Mutating a minibinder against kinesin light chain

The target is kinesin light chain from Rotaria, possibly a single domain of it: MGDYSKALEFYQKALKIYEISRPPNHPELAGSYNNIGSVYNNMGDYSKALEFYQKALKIDEISQPSTHPDLATSYNNIGDVYNSMGDYSKALEFHQKALKIRENALPPNHHDFAQSYNNIGMVYSGKGDYSKALSFLEKALVIFQKSLAPNHLHIKMVTNSIDDVKKKM

The starting binder has 66 residues: PSEEERRYRDRLFSEVDRAIQRAIELLAFLHATEGSGSNEAERRAAREQLEAEFAELQRLLEELEQ

Folding the sequences together gives this model.
């Protein structure tokens, strides 16, 4: 918790300097806004997290084609916040937007594609729909196993999530 | 400001962004493995890298403030 606040202090100082020297909506600000949004989300300040993720999304919409992976990242980030808030309907909406872009831009075994399945599975787990959660998490696991080393962190995380869901079934 | 100075400051901001991203990932790992005894070596390495990222961030901020 204190370590997230320390990261926030560093980033806010750098961002203030960066914004003074840049026009609004400069493309590199999108990455900065995504990072600070992630810090706020981990601290539980969802209102601030959404504020900064929306700033990043606006920049990406102006500067990127609608199929660009940066848009998928922005939608995924917003979906994560809604899931943390327990708004599973909106969480699914944004994660499905990210999945759609990734399906059109990435090969079937790309780990980012599988990350979208994992995120959707986690939303269904939060909703208590463990049957759907398991279905999506198992899809993600299959793709991660084909695209990543056997001891990769993502495989460990998905496997643990599957085990947790099975215990609740 | 000259184009060369602007490019230098852009590189510094990019380094700050990357260092923050690494710190966030390390913090997420440490939080996800809290209380687990089976990841002690990885947790120690992650704490060491996190401190290195904070030191790098401090250095980068000092450069930017000059």
């Amino acid at each position: 918790m204190g370590d997230y606040s320390k990261a926030l202090e560093f980033y806010q100082k750098a961002l203030k300097i960066y914004e003074i020297s840049r026009p609004p909506n400069h493309p590199e600000l999108a990455g900065s806004y995504n990072n600070i949004g992630s810090v706020y989300n981990n601290m539980g300040d969802y209102s601030k997290a959404l504020e900064f993720y929306q700033k990043a999304l606006k920049i990406d919409e102006i500067s990127q084609p609608s199929t660009h992976p940066d848009l998928a990242t922005s939608y995924n980030n917003i979906g994560d916040v809604y899931n943390s808030m327990g708004d599973y309907s909106k969480a699914l909406e944004f994660h499905q937007k990210a999945l759609k872009i990734r399906e059109n831009a990435l090969p079937p075994n790309h780990h980012d594609f599988a990350q979208s399945y994992n995120n959707i599975g986690m939303v269904y787990s939060g909703k208590g729909d463990y049957s759907k959660a398991l279905s999506f998490l198992e899809k993600a696991l299959v793709i991660f196993q084909k695209s990543l080393a056997p001891n990769h962190l993502h495989i460990k995380m998905v496997t643990n999530s599957i085990d947790d869901v099975k215990k609740k079934m | 400001p000259s184009e060369e100075e602007r490019r230098y400051r852009d590189r510094l901001f990019s380094e700050v962004d990357r260092a923050i991203q690494r710190a966030i990932e390390l913090l997420a790992f440490l939080h996800a493995t809290e209380g687990s005894g089976s990841n002690e070596a990885e947790r120690r390495a992650a704490r060491e890298q996190l401190e290195a990222e904070f030191a790098e961030l401090q250095r980068l901020l000092e450069e930017l403030e000059q």

Every structure and effect described here comes from a computed prediction of the complex, not from measurement.

Q: The first baseline, or best design so far, is the starting binder. Its D17 hydrogen-bonds to and packs on target Y11, and its Q21 does likewise with target N35. Is binding tighter or looser after D17R/Q21S?

A: Neither, really, as predicted. R17 still packs on target Y11, reaches G31 and N35, and forms a salt bridge with E28, while S21 keeps a hydrogen bond to target N35. Gains and losses may cancel, and the baseline stays.

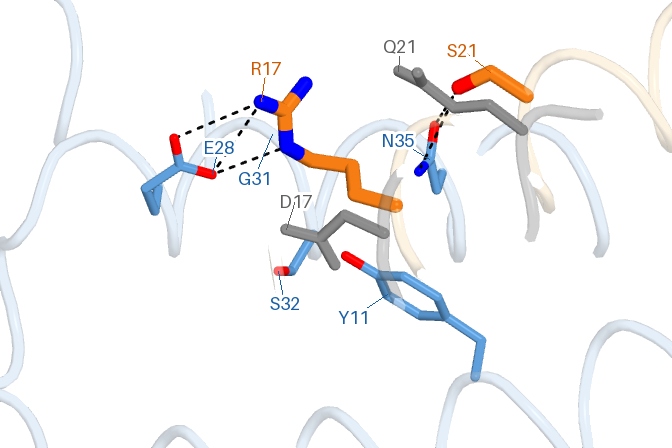
D17R/Q21S beside target Y11, E28, G31 and N35, with old side chains gray, new ones orange and target residues blue. Here and below, any dashes link polar atoms that lie close in one sampled model; the text goes by what most predictions agree on, which may be fewer bonds.

Q: Binder H31, in the first helix, grazes target M1 and Y4. Does H31K damage binding?

A: It doesn't; predicted binding is stable. K31 only brushes target Y4 and N42, so this position probably contributes little. The mutation is not kept.

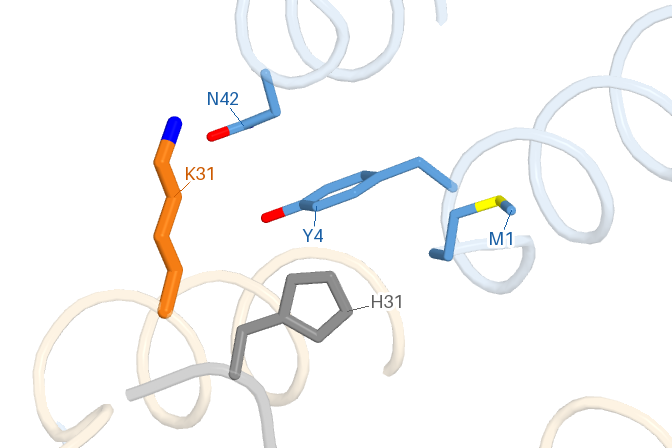
H31K beside target M1, Y4 and N42.

Q: Like H31, binder E65 makes only glancing contact, in its case with target I17. Does H31N/E65S give better affinity than the baseline has?

A: No, predicted affinity is about equal. N31 packs on and hydrogen-bonds to target Y4, while S65 stays marginal. The new bond brings no evident gain, and neither mutation is kept.

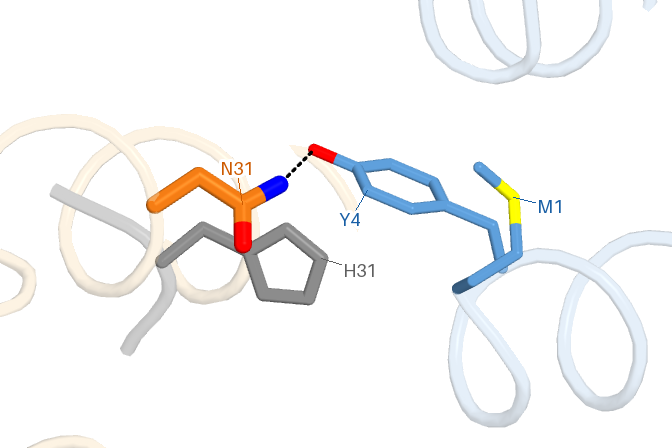
H31N beside target M1 and Y4.

Q: Binder L57, in the second helix, packs on target F10. Could you say whether L57K is a favourable change?

A: No, it is predicted to be unfavourable and is dropped. The mutant has no reliable modelled placement, so its contacts are unknown. A plausible cause is the cost of burying a charge where leucine covers an aromatic ring.

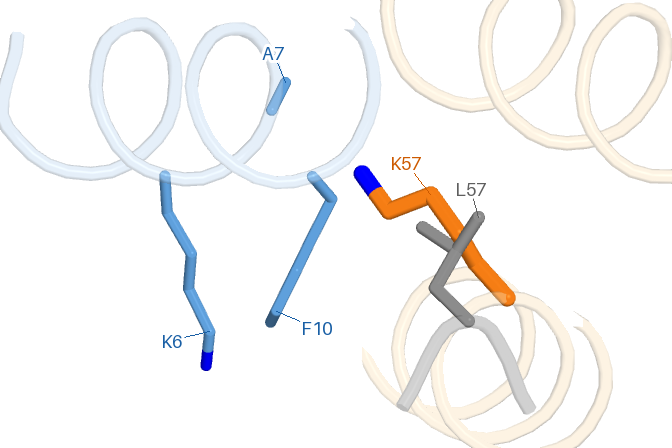
L57K beside target K6, A7 and F10.

Q: Binder R9 skims target I17, while binder D10 forms a salt bridge with target R22 and lies near the like-charged E28. What is the call on R9A/D10N: keep, cut or indifferent?

A: Indifferent; predicted binding is flat, so the baseline stands. A9 has no lasting contact, and N10 hydrogen-bonds to target R22. The salt bridge appears dispensable, at least in this pairing.

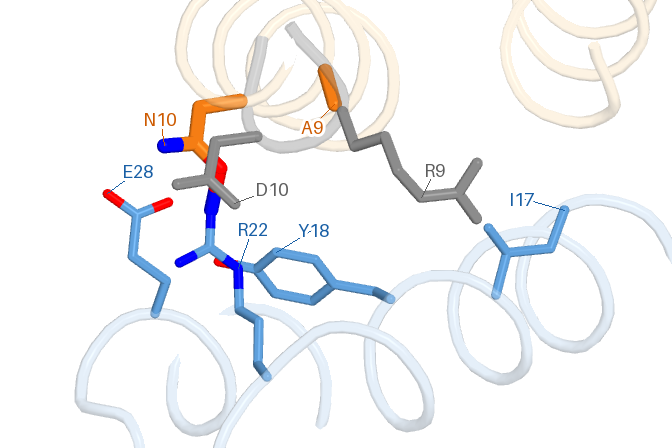
R9A/D10N beside target I17, Y18, R22 and E28.

Q: Binder L61 packs on target F10, K13 and A14, and binder E65 grazes target I17. Tighter or looser after L61H/E65H?

A: Looser, by prediction, and the pair is discarded. The complex is too uncertain to read contacts from. Polar histidine may suit leucine's largely nonpolar site poorly, though this mutant cannot separate the two mutations.

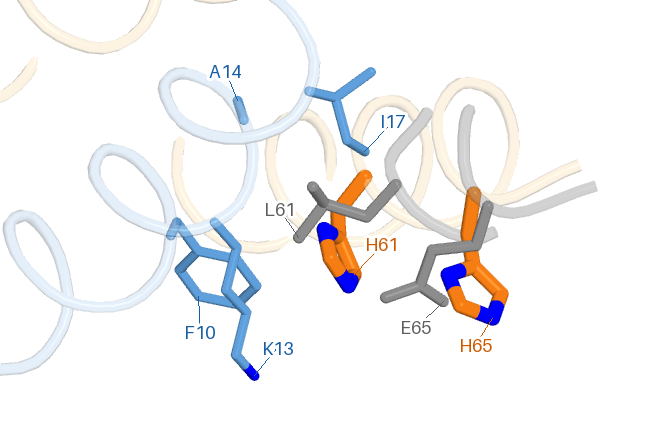
L61H/E65H beside target F10, K13, A14 and I17.

Q: Binder N39, in the loop between the helices, has no consistent contact with the target. Does N39F damage binding?

A: It doesn't; predicted binding improves, and this mutant becomes the baseline. F39 packs on target L153, K156, M157 and N160. Nearby, binder F29 gains packing on target M157, and binder E42 forms a salt bridge with target K156. The ring probably anchors the loop by covering a partly hydrophobic patch.

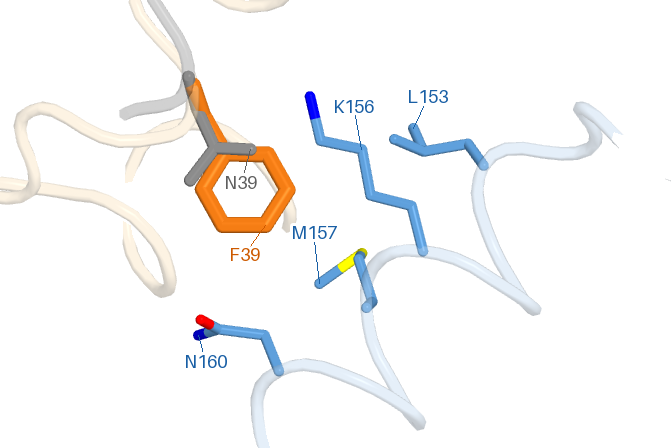
N39F beside target L153, K156, M157 and N160, with the old binder overlaid on the new pose.

Q: In this baseline, binder D10 hardly reaches target R22. Does D10E give better affinity?

A: No, computed affinity is about equal. The longer E10 forms a salt bridge with target R22, but water may compete for such an ion pair, leaving little benefit. D10 stays.

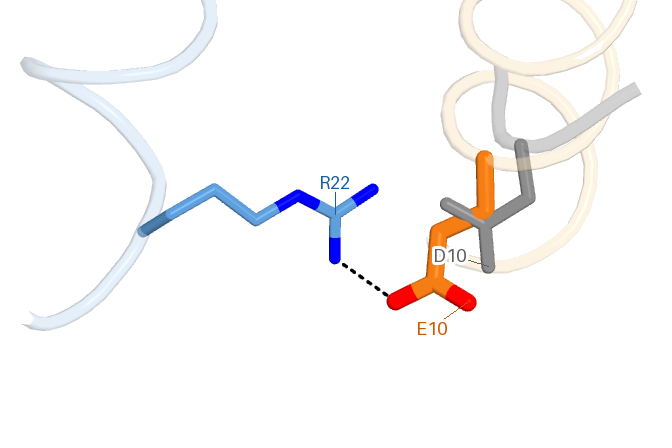
D10E beside target R22.

Q: Binder F29, in the first helix, rests on target L153 and M157. Would you say F29M is favourable?

A: It is neutral in the prediction and is not adopted. M29 keeps the packing on target L153 and loses that on M157, which suggests the ring is not essential.

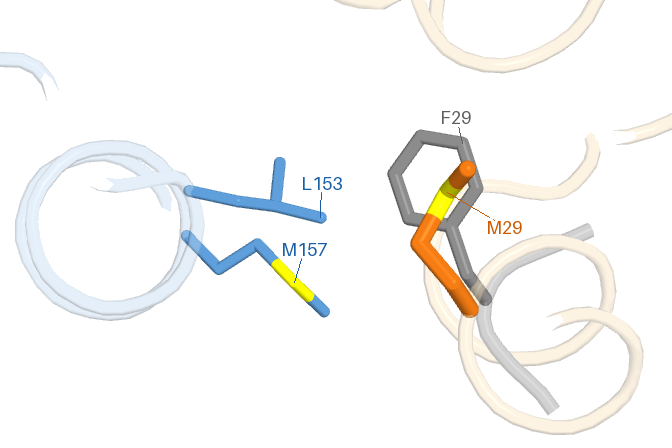
F29M beside target L153 and M157.

Q: F29A trims the same binder residue, which covers target L153 and M157, to a methyl group. Keep, cut or indifferent?

A: Indifferent; modelled binding is flat, and F29 remains. A29 scarcely touches target L153, while elsewhere binder R47 gains a salt bridge with target D3. With methionine and alanine both tolerated, packing at position 29 seems to matter little.

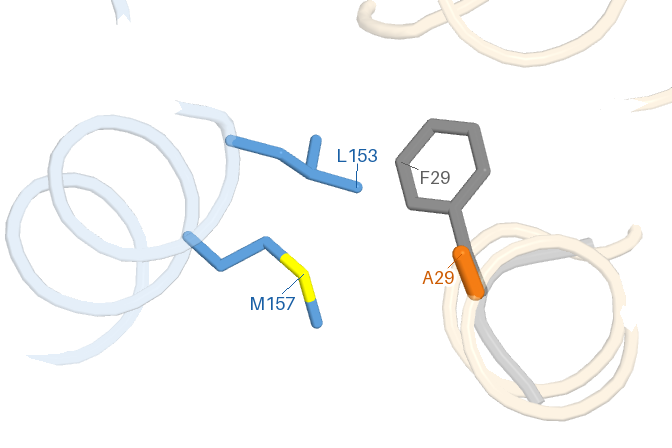
F29A beside target L153 and M157.

Q: Binder F13, in the first helix, now packs on target I17 and Y18. Tighter or looser after F13L?

A: Neither, in the prediction. L13 packs on the same target residues, so an aromatic ring seems unnecessary here. The baseline is unchanged.

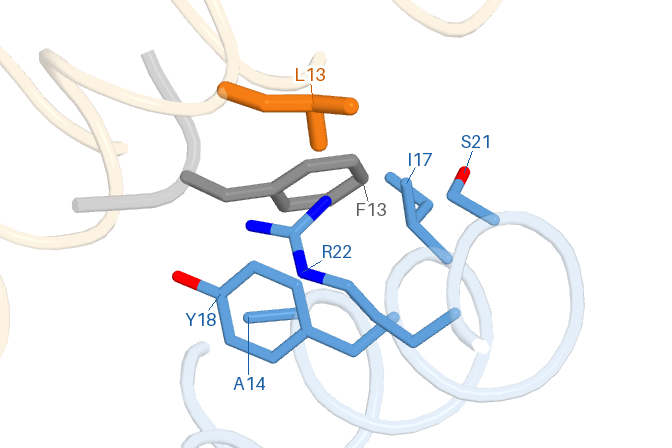
F13L beside target A14, I17, Y18, S21 and R22.

Q: Binder L61 sits against target F10, K13 and A14. Does L61K damage binding?

A: It does; predicted binding suffers, and leucine stays. No dependable pose emerges, so the reason is inferred: lysine would bring a charge into nonpolar packing, close to the positive target K13. A need for a hydrophobic side chain here would also explain L61H/E65H.

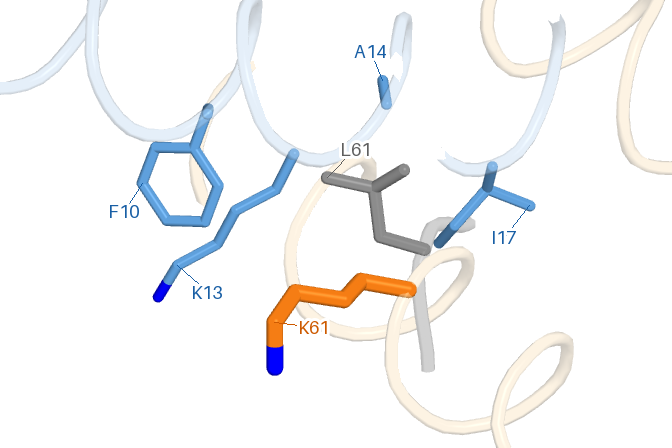
L61K beside target F10, K13, A14 and I17.

Q: Binder F13 lies on target I17 and Y18, and binder I20 on target Y11 and N35. Does F13M/I20S give better affinity than the baseline has?

A: Yes, far better predicted affinity, making this the new baseline. M13 packs on target I17, Y18, S21 and R22, while the small S20 packs on target Y11. Hydrogen bonds involving backbone link M13 to target Y18 and S20 to target Y11, and binder L64 now reaches target I17. Slimmer side chains may let the helix seat better, but neither mutation can be credited alone.

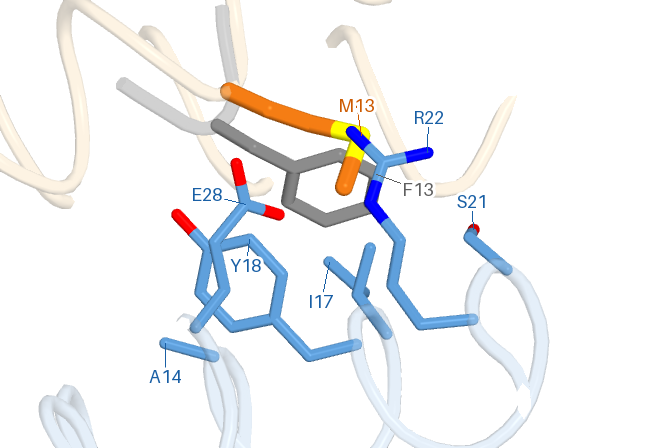
F13M beside target A14, I17, Y18, S21, R22 and E28.

Q: Binder S38, in the loop, hydrogen-bonds to target N160. Could you say whether S38R is favourable?

A: It is predicted to be neither favourable nor harmful, so serine stays. R38 keeps that bond and adds a salt bridge with target D164, but it also approaches the positive target K167. Attraction and repulsion may offset each other.

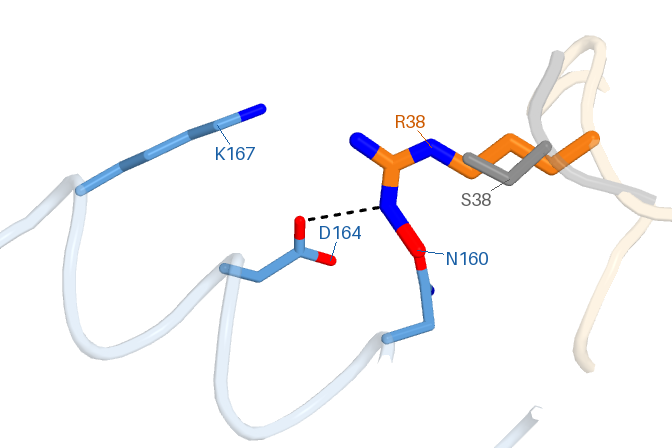
S38R beside target N160, D164 and K167.

Q: Binder A32, in the first helix, just brushes target M157. Keep, cut or indifferent on A32V?

A: Indifferent; computed binding is flat. V32 touches target M157 just as lightly, so the added bulk apparently buries little. It is not carried forward.

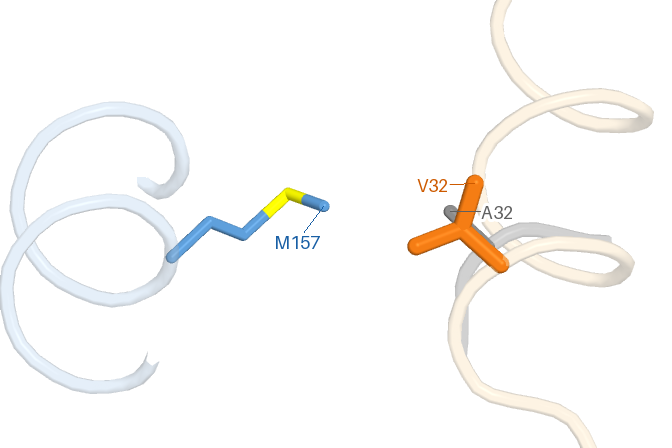
A32V beside target M157.

Q: Binder M13 spans target I17, Y18, S21 and R22. Tighter or looser after M13E?

A: Neither, as modelled, and M13 is retained. E13 keeps the packing and backbone-mediated hydrogen bond with target Y18. It forms a salt bridge with target R22 but sits near the negative target E28. The ion pair may make up for lost packing, so this position need not be hydrophobic.

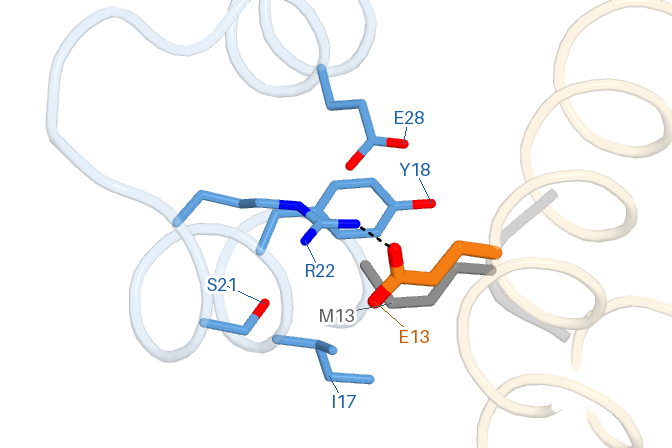
M13E beside target I17, Y18, S21, R22 and E28.

Q: Binder I24, in the first helix, packs on target Y11, N35 and S38, with a backbone-mediated hydrogen bond to Y11. Does I24N damage binding?

A: It doesn't; predicted binding improves, and the mutation joins the baseline. N24 keeps the contacts with target Y11 and N35 and adds hydrogen bonds to both, including one to the backbone of N35. An amide can donate and accept hydrogen bonds, so it probably satisfies polar groups that isoleucine merely covers.

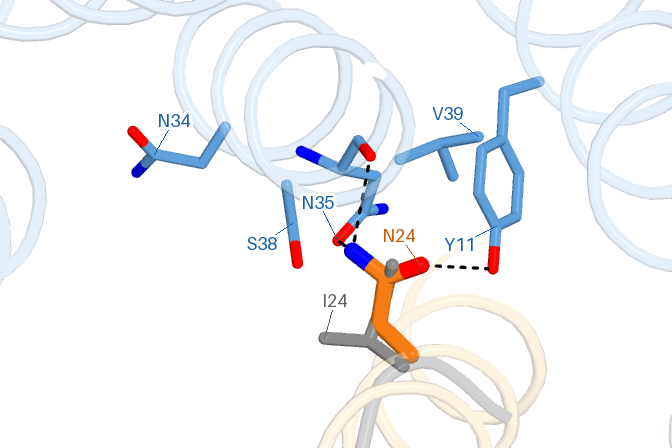
I24N beside target Y11, N34, N35, S38 and V39.

Q: Binder Q58, in the second helix, packs on target F10. Does Q58E give better affinity?

A: No, predicted affinity is about equal, and Q58 stays. E58 packs on the same ring, probably because its shape is nearly the same and its charge can remain in water.

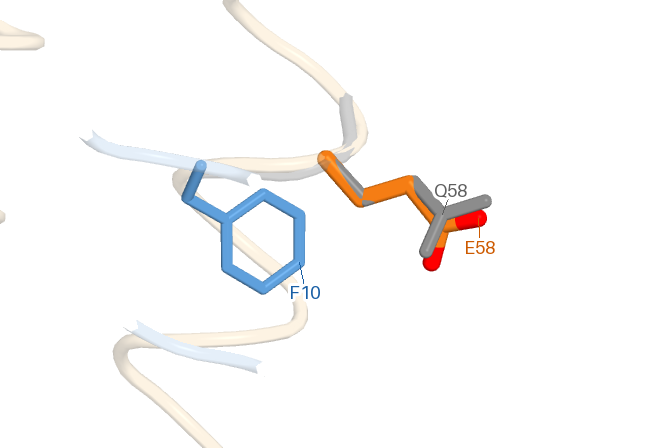
Q58E beside target F10.

The best design carries F13M/I20S/I24N/N39F. It has a confidently modelled interface and is predicted to bind far better than the starting binder: PSEEERRYRDRLMSEVDRASQRANELLAFLHATEGSGSFEAERRAAREQLEAEFAELQRLLEELEQ

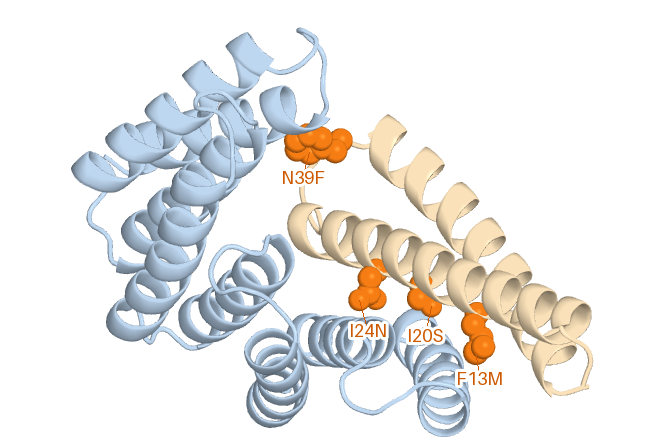
The final complex, with the target pale blue, the binder pale orange and side chains that differ from the start as orange spheres.

The predictions favour hydrophobic cover for target F10 and its neighbours, supplied by binder L57 and L61 alongside the untested F54. Avoid lysine at either leucine, and avoid the L61H/E65H pair. In the binder's loop, they favour a large nonpolar side chain, phenylalanine at position 39, against target L153, K156, M157 and N160.

Around target Y11 and N35, the predictions favour compact polar residues: asparagine at binder position 24 and serine at 20, the latter introduced together with methionine at 13, which lies over target I17 and Y18. Binder positions 10, 29, 31, 32, 38 and 58 tolerate the substitutions tried, and no mutant that brings a salt bridge to target R22, E28 or D164 improves predicted binding.